Scientist: The target is tRNA(adenine(34)) deaminase from Bacteroidota: MKYRTISLLLVAIAVVGCNTSKKMNQNNYSLDSSTLSDGNNIENSKAELTEKDLKYLKQCLILAEDALMAGDEPFGSILVNQRDEVIATARNRVNEINVLAHPEIELAKWAAENLSEEERKNTTMYTSGEHCPMCATAHGWVKIGGLVYLHSSHQLGEWLKEFGVKDAPINFIPVEDLIKDADIKGPAKGDLIEDIKQLHKRYHQRK

The starting binder is a nanobody, numbered sequentially along its chain: DVQLQASGGGSVQAGGSLRLSCVASQNISSFIMMGWYRQVPGSQRERVALIGNVFTDYAGSVEGRFTISRDNAKNSIYLQMNNLKPEDSAVYYCRAFDDGSYWGQGTQVTVSS

Structure prediction before any mutation:
Amino acid sequence: MKYRTISLLLVAIAVVGCNTSKKMNQNNYSLDSSTLSDGNNIENSKAELTEKDLKYLKQCLILAEDALMAGDEPFGSILVNQRDEVIATARNRVNEINVLAHPEIELAKWAAENLSEEERKNTTMYTSGEHCPMCATAHGWVKIGGLVYLHSSHQLGEWLKEFGVKDAPINFIPVEDLIKDADIKGPAKGDLIEDIKQLHKRYHQRK
Amino acid sequence: DVQLQASGGGSVQAGGSLRLSCVASQNISSFIMMGWYRQVPGSQRERVALIGNVFTDYAGSVEGRFTISRDNAKNSIYLQMNNLKPEDSAVYYCRAFDDGSYWGQGTQVTVSS
Repeated sequence: MKYRTISLLLVAIAVVGCNTSKKMNQNNYSLDSSTLSDGNNIENSKAELTEKDLKYLKQCLILAEDALMAGDEPFGSILVNQRDEVIATARNRVNEINVLAHPEIELAKWAAENLSEEERKNTTMYTSGEHCPMCATAHGWVKIGGLVYLHSSHQLGEWLKEFGVKDAPINFIPVEDLIKDADIKGPAKGDLIEDIKQLHKRYHQRK
Repeated sequence: DVQLQASGGGSVQAGGSLRLSCVASQNISSFIMMGWYRQVPGSQRERVALIGNVFTDYAGSVEGRFTISRDNAKNSIYLQMNNLKPEDSAVYYCRAFDDGSYWGQGTQVTVSS
């Protein structure tokens, strides 16, 4: 086991993969989730999620369901290193701890405490929901190199209106406007979006 | 399809120990991660521990008492449960994560005071 559950100083990290990968000139310049084709296809006009990305987003969905089962908001996140190894997981714990107990903030803090700056640059956070501004700025300060999210904040906002939920006390800002130097992909399309929407619906339909 | 077989449950007195085993029908190094969950009748399942290639994670209620481990050669994960309390009584399930997840059948743990 390369990581301990306890933070020890000077953990020798053998998880750092190749650092020579160049910054991808990816065509991730599109933020828009508006172009859905027919129901069988992942829309292909915007940021392209790979099959690997979808596999990791499914794990975030599962962690979001774990949060829902524990009585928390349905959000889940993981960190994946350059060698395609999950190195940390988190789920929402706002009802267990406090309103700031977001998985993304927990993982950003964990990365700052356990990974070198170079390792963080080669790490991707996968998450079920696009960062709120708190988590986005934490992600940016920590310099985690990638972000892949399942649903956008805009989508969640529309779903919450549909469910009759009061507005959040903050303005949501696209993560691309808050994080300057990360490879950002999302939202996903297709069945995963409906699945995560149903978890949010179940959470808010509880008495 | 993936089959997971959990074993090692039983009855012990409080303060005792048990070791659960979960054997997979395929190479466990191909899974993203595996874990142990538990369920008391009338409650939702709760996550107890997770293990990946390079990490472990524990529920706060078991941290320091339970240890998850894996043996790739035997396609198995284990849960060493020490200093057991009556609150640990539950059906324990193993779970594997891949292109979704798979559940094993449960094994009963009963801790008497």

How does it sit?

Colleague: Every structure and binding effect we discuss is computed, not measured. Along a target helix, binder Ile32 and Phe97 rest against Gln59, while binder Tyr37, Arg47 and Arg95 converge on Asp66. The binder's CDR2 loop covers the target's Glu85 to Thr89, mostly a strand.

Scientist: Binder Asn53, in CDR2, only grazes target Glu85. True or false: asparagine 53 to lysine strengthens binding.

Colleague: True, predicted binding improves, and this candidate becomes the baseline. The pose shifts and binder Met33 meets target Gln59. Lys53 still only grazes Glu85, though their opposite charges may attract at a distance.

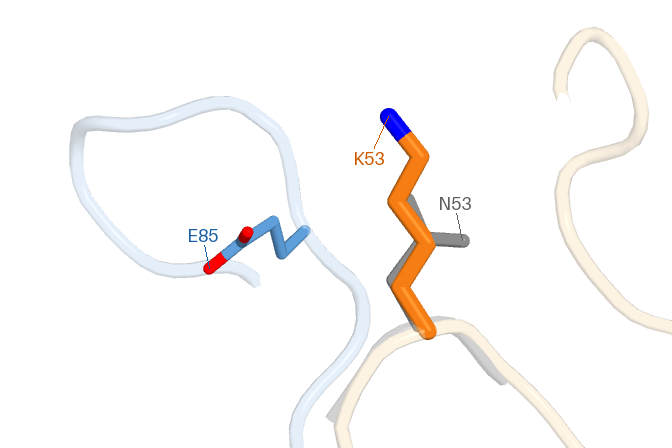
Asparagine 53 to lysine beside Glu85, with the old side chain gray, the new one orange and target residues blue. Throughout, dashed lines are the polar contacts of just the one model drawn; some don't hold up in repeat predictions, and the text doesn't count them.

Scientist: Ile32 touches target Tyr56 and Gln59, and Phe55 covers target Val86, Ile87 and Thr89. True or false: isoleucine 32 to threonine with phenylalanine 55 to leucine would boost affinity.

Colleague: False; predicted affinity goes down sharply, and no reliable pose emerges. Both substitutions remove hydrophobic surface, so either could be responsible.

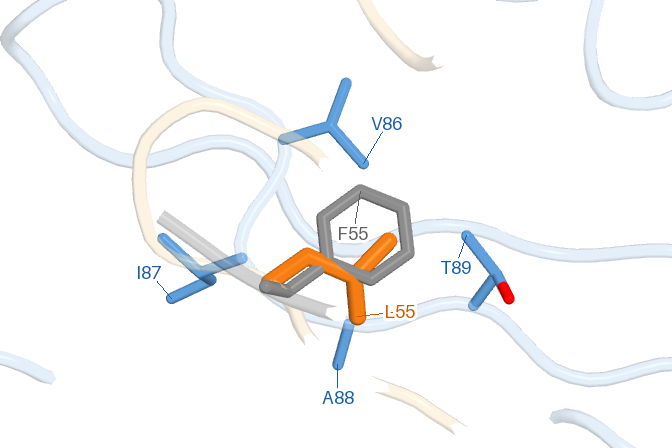
Phenylalanine 55 to leucine, with target Val86 through Thr89.

Scientist: In CDR3, Arg95 forms a salt bridge with target Asp66, and Ser101 brushes target Ile62. If we change arginine 95 to phenylalanine and serine 101 to histidine, do we lose affinity?

Colleague: Yes, computed affinity falls steeply, and the binder's placement is uncertain. The new rings may fit poorly, but their effects can't be separated.

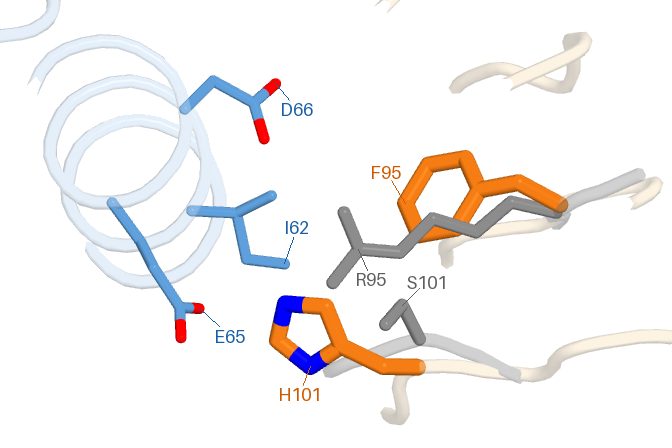
Arginine 95 to phenylalanine and serine 101 to histidine, overlaid on the baseline pose near target Ile62 and Asp66.

Scientist: Phe97 leans on target Gln59 and Ile62. Assess whether phenylalanine 97 to leucine damages binding.

Colleague: It does; modelled binding suffers badly. Leucine reaches only Ile62. Binder Asp99 trades its packing and salt bridge with target Lys58 for a backbone hydrogen bond, and binder Gly100 loses its bond to target Gln59. The broad ring probably helps seat the loop.

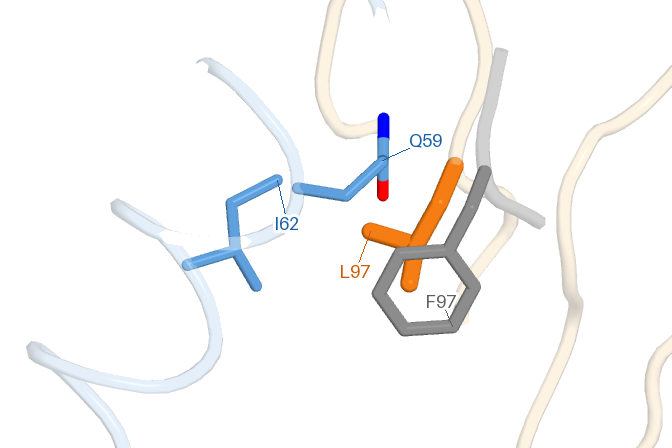
Phenylalanine 97 to leucine, with target Gln59 and Ile62.

Scientist: Take Arg95 alone, paired with target Asp66. True or false: arginine 95 to glutamine strengthens binding.

Colleague: False; predicted binding gets much weaker, with no dependable pose. Neutral glutamine presumably gives up the salt bridge and offers nothing in return.

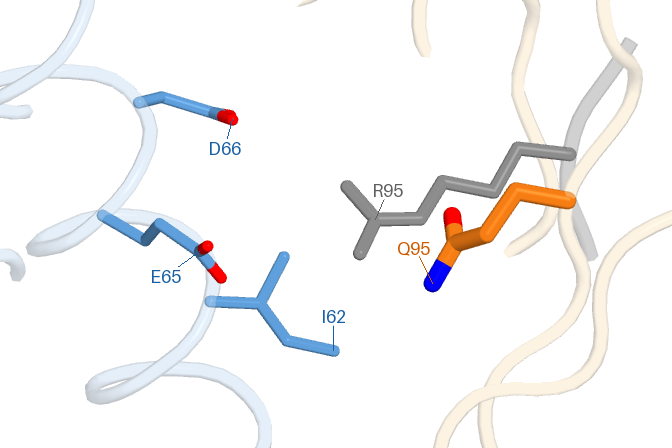
Arginine 95 to glutamine, with target Ile62, Glu65 and Asp66.

Scientist: Asp99 touches target Lys55 and pairs with target Lys58. Would aspartate 99 to glutamate boost affinity, together with arginine 95 to lysine opposite target Asp66?

Colleague: No, expected affinity drops a long way, and the pose is unresolved. Both charges survive, which suggests that reach or shape matters at one or both positions.

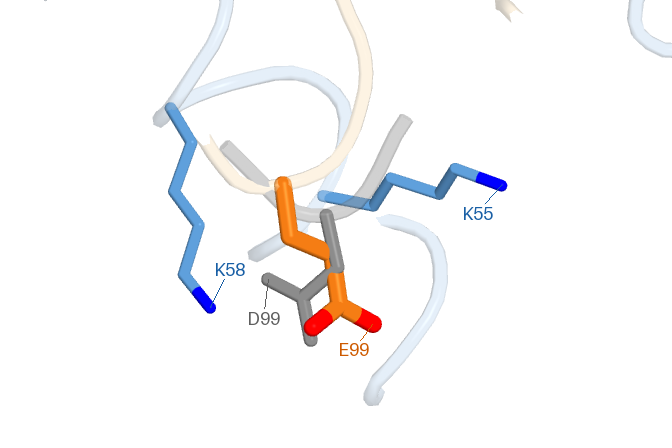
Aspartate 99 to glutamate, with target Lys55 and Lys58.

Scientist: Val54 contacts target Glu85 and Ile87, while Phe55 lies along the target strand. If we change valine 54 to glutamate and phenylalanine 55 to isoleucine, do we lose affinity?

Colleague: Yes, predicted affinity falls heavily, leaving no trustworthy pose. Repulsion from Glu85, loss of the aromatic ring, or both could explain it.

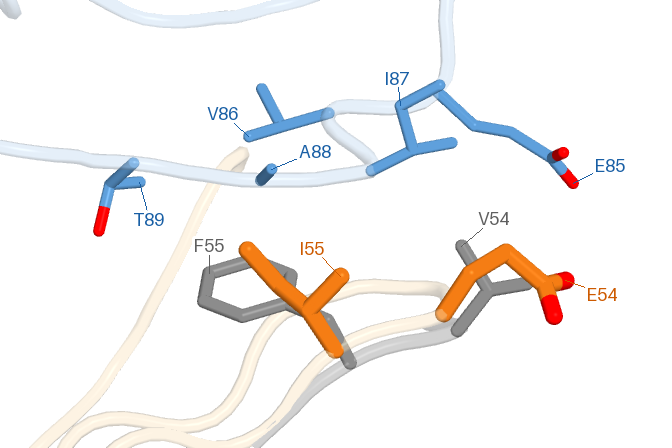
Valine 54 to glutamate and phenylalanine 55 to isoleucine, overlaid on the baseline pose beside target Glu85 through Thr89.

Scientist: Assess whether valine 54 to tryptophan alone, at that contact with target Glu85 and Ile87, damages binding.

Colleague: It does; computed binding suffers greatly. Yet tryptophan keeps both contacts and hydrogen-bonds to Glu85, binder Lys53 gains a salt bridge there, and binder Ile32 reaches target Val86. These contacts don't explain the loss.

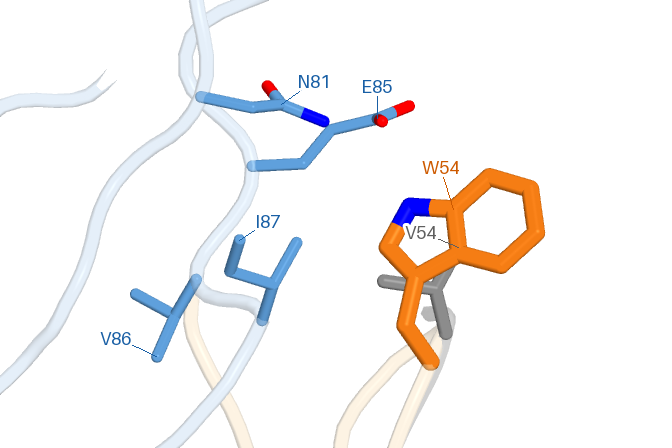
Valine 54 to tryptophan, with target Asn81 and Glu85 through Ile87.

Scientist: Asp98 has a salt bridge to target Lys55 and a backbone hydrogen bond to target Gln59. True or false: aspartate 98 to glutamate strengthens binding.

Colleague: False; predicted binding gets weaker. The backbone bond stays but the bridge goes. Binder Asp99 stops packing against target Lys55 and Lys58, and binder Gly100 lets go of Gln59. The extra length seems to unsettle the loop.

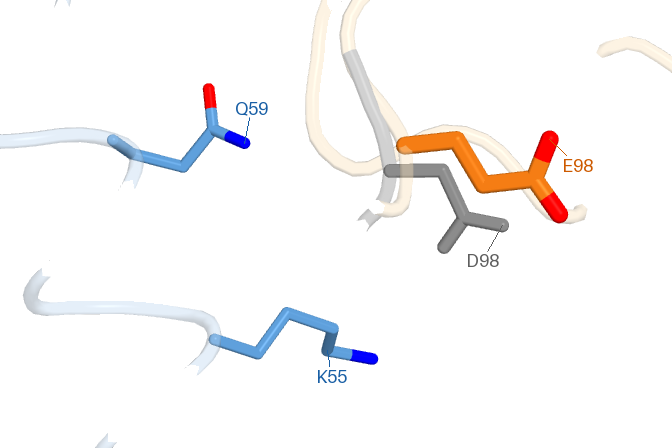
Aspartate 98 to glutamate, with target Lys55 and Gln59.

Scientist: So Asp98 still holds target Lys55 and Gln59, and Ser101 skims target Ile62. Would aspartate 98 to threonine with serine 101 to threonine boost affinity?

Colleague: No, modelled affinity goes far down, without a settled pose. The lost charge or the added branching near the backbone may be to blame.

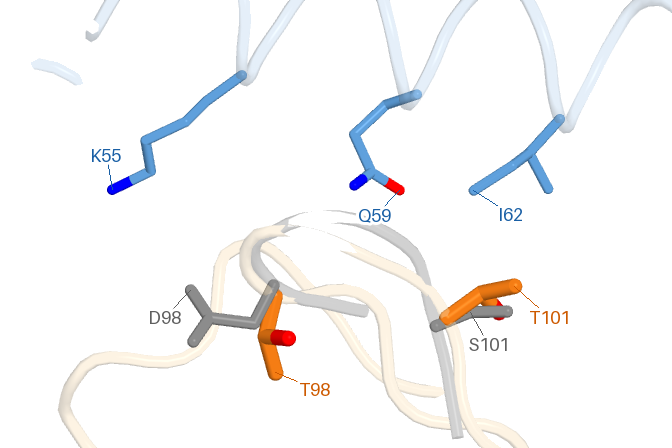
Aspartate 98 and serine 101 each to threonine, with target Lys55, Gln59 and Ile62.

Scientist: If we change only serine 101 to aspartate, at that faint contact with target Ile62, do we lose affinity?

Colleague: Yes, predicted affinity plunges, and the binder can't be placed reliably. A charge beside hydrophobic Ile62, in an already acidic loop, may be costly.

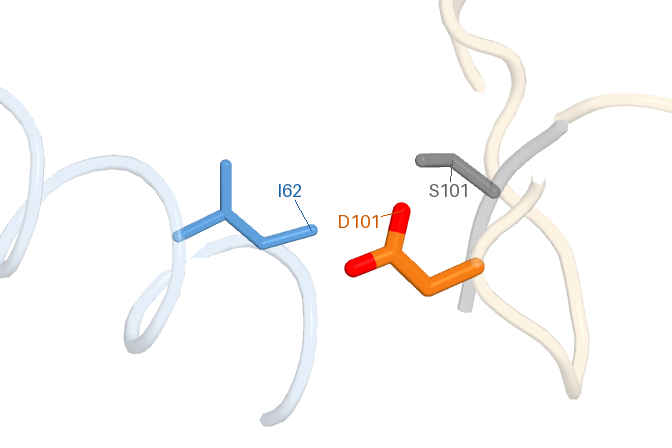
Serine 101 to aspartate, with target Ile62.

Scientist: Met33, in CDR1, rests on target Gln59. Assess whether methionine 33 to alanine damages binding.

Colleague: It does; computed binding suffers severely, with no clear pose. Alanine is probably too short to fill methionine's space.

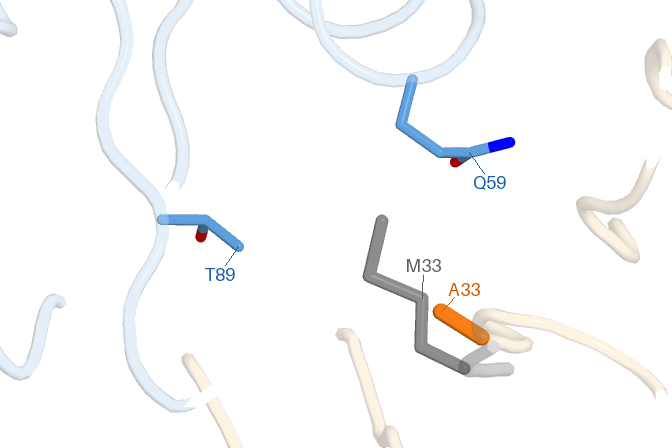
Methionine 33 to alanine, with target Gln59 and Thr89.

Scientist: Val54 touches target Glu85 and Ile87, and Arg95 pairs with target Asp66. True or false: valine 54 to phenylalanine with arginine 95 to proline strengthens binding.

Colleague: True, predicted binding improves, making this the baseline. Phe54 keeps valine's partners, while Pro95 has no lasting target contact. In a shifted pose, binder Ile32, Met33 and Arg47 gain packing against target Val86, Ile62 and Asp66, respectively. Binder Phe97 leaves target Gln59, binder Asp98 loses its salt bridge, and binder Asp99 stops packing against target Lys58. The new seating may help, but this candidate can't tell us which substitution matters.

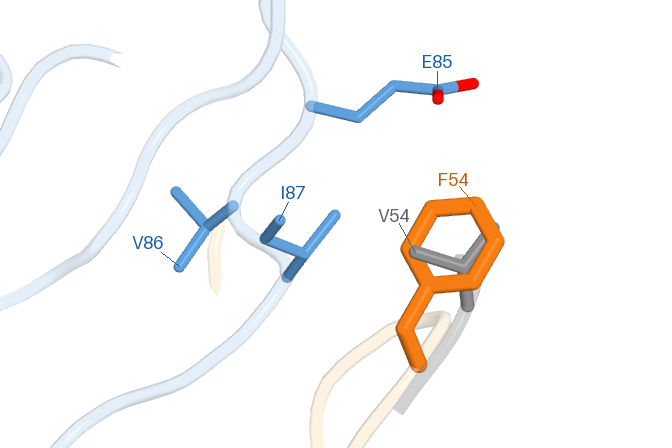
Valine 54 to phenylalanine, with target Glu85 through Ile87.

Scientist: Phe54 now lies against target Glu85 and Ile87. True or false: phenylalanine 54 to valine would boost affinity.

Colleague: True, expected affinity goes up greatly, and this becomes the baseline. Valine keeps both contacts. Binder Asp57 swaps a salt bridge with target Arg93 for a hydrogen bond to target Thr89, and the new contacts of binder Ile32 and Met33 disappear.

Only Pro95 now distinguishes this candidate from the one with Lys53 alone, so proline earns the credit for that gain. Its rigid backbone may shape the base of CDR3, repaying the lost salt bridge as glutamine cannot.

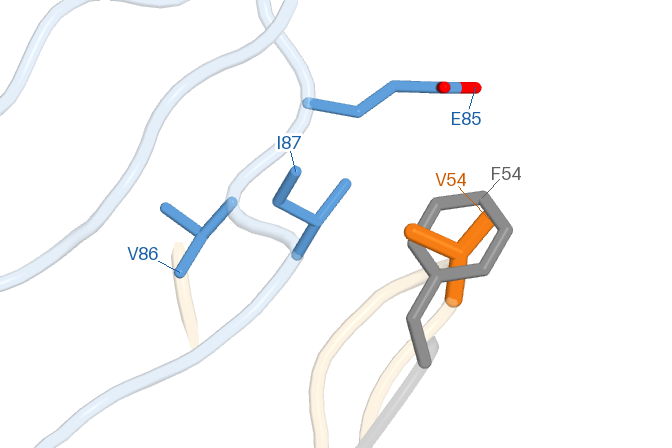
Phenylalanine 54 to valine, with target Glu85 through Ile87.

Scientist: Phe97 touches target Ile62, and Asp98 has its backbone bond to target Gln59. If we change phenylalanine 97 to methionine and aspartate 98 to glutamate, do we lose affinity?

Colleague: Yes, predicted affinity falls sharply, with no credible pose. Single substitutions at both positions hurt in the earlier baseline, so both may contribute.

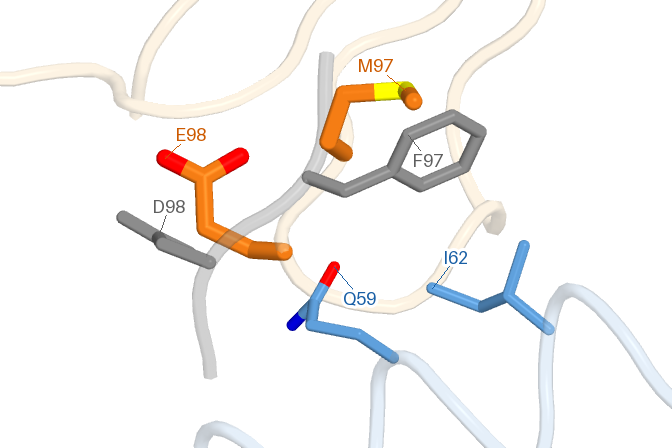
Phenylalanine 97 to methionine and aspartate 98 to glutamate, overlaid on the baseline pose near target Gln59 and Ile62.

Scientist: Leu50, in CDR2, just reaches target Leu63 and Thr89. Assess whether leucine 50 to lysine damages binding.

Colleague: It does; modelled binding suffers badly. The pose shifts and Lys50 forms a salt bridge with target Asp66, while binder Arg47 loses its own and binder Asp99 loses its backbone bond to target Lys58. Lysine apparently competes for a partner already engaged.

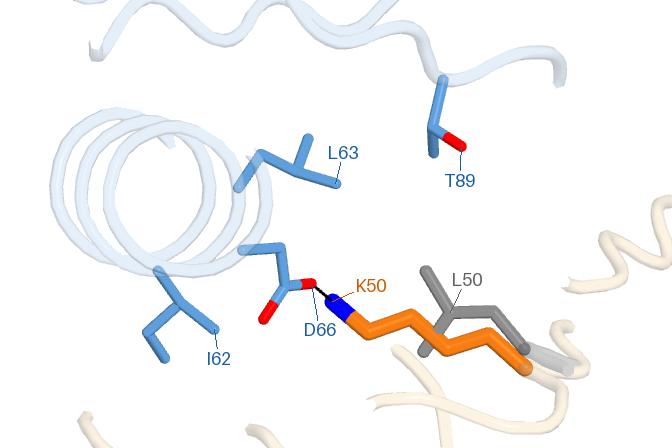
Leucine 50 to lysine, with target Ile62, Leu63, Asp66 and Thr89.

Scientist: Which candidate is best overall?

Colleague: The one carrying asparagine 53 to lysine and arginine 95 to proline, predicted to bind far better than the start: DVQLQASGGGSVQAGGSLRLSCVASQNISSFIMMGWYRQVPGSQRERVALIGKVFTDYAGSVEGRFTISRDNAKNSIYLQMNNLKPEDSAVYYCPAFDDGSYWGQGTQVTVSS

Its interface is modelled confidently, with Lys53 now forming a salt bridge to target Glu85.

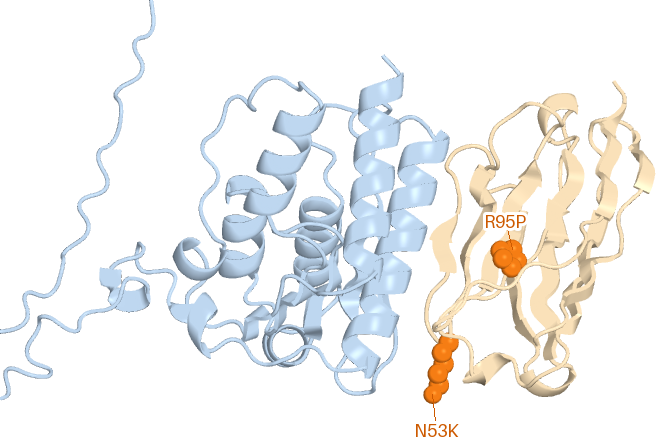
The final complex, target pale blue and binder pale orange, with the side chains that differ from the start as orange spheres.

Scientist: What does this target want from a binder?

Colleague: Along the target helix, the predictions favor hydrophobic Ile32 and Met33 against its Gln59, aromatic Phe97 against its Ile62, and Tyr37 and Arg47 engaging its Asp66. In CDR3 they prefer rigid proline at 95 and short aspartate at 98. Around the target strand, they favor positive Lys53 and compact Val54, with Phe55 and Asp57 completing the binder's contacts.

They argue against large rings at binder position 54, trimming Met33 or Phe97, an acid at 101 and a competing lysine at 50. Extra contacts alone are a poor guide, since the best candidate gives up the salt bridge at 95.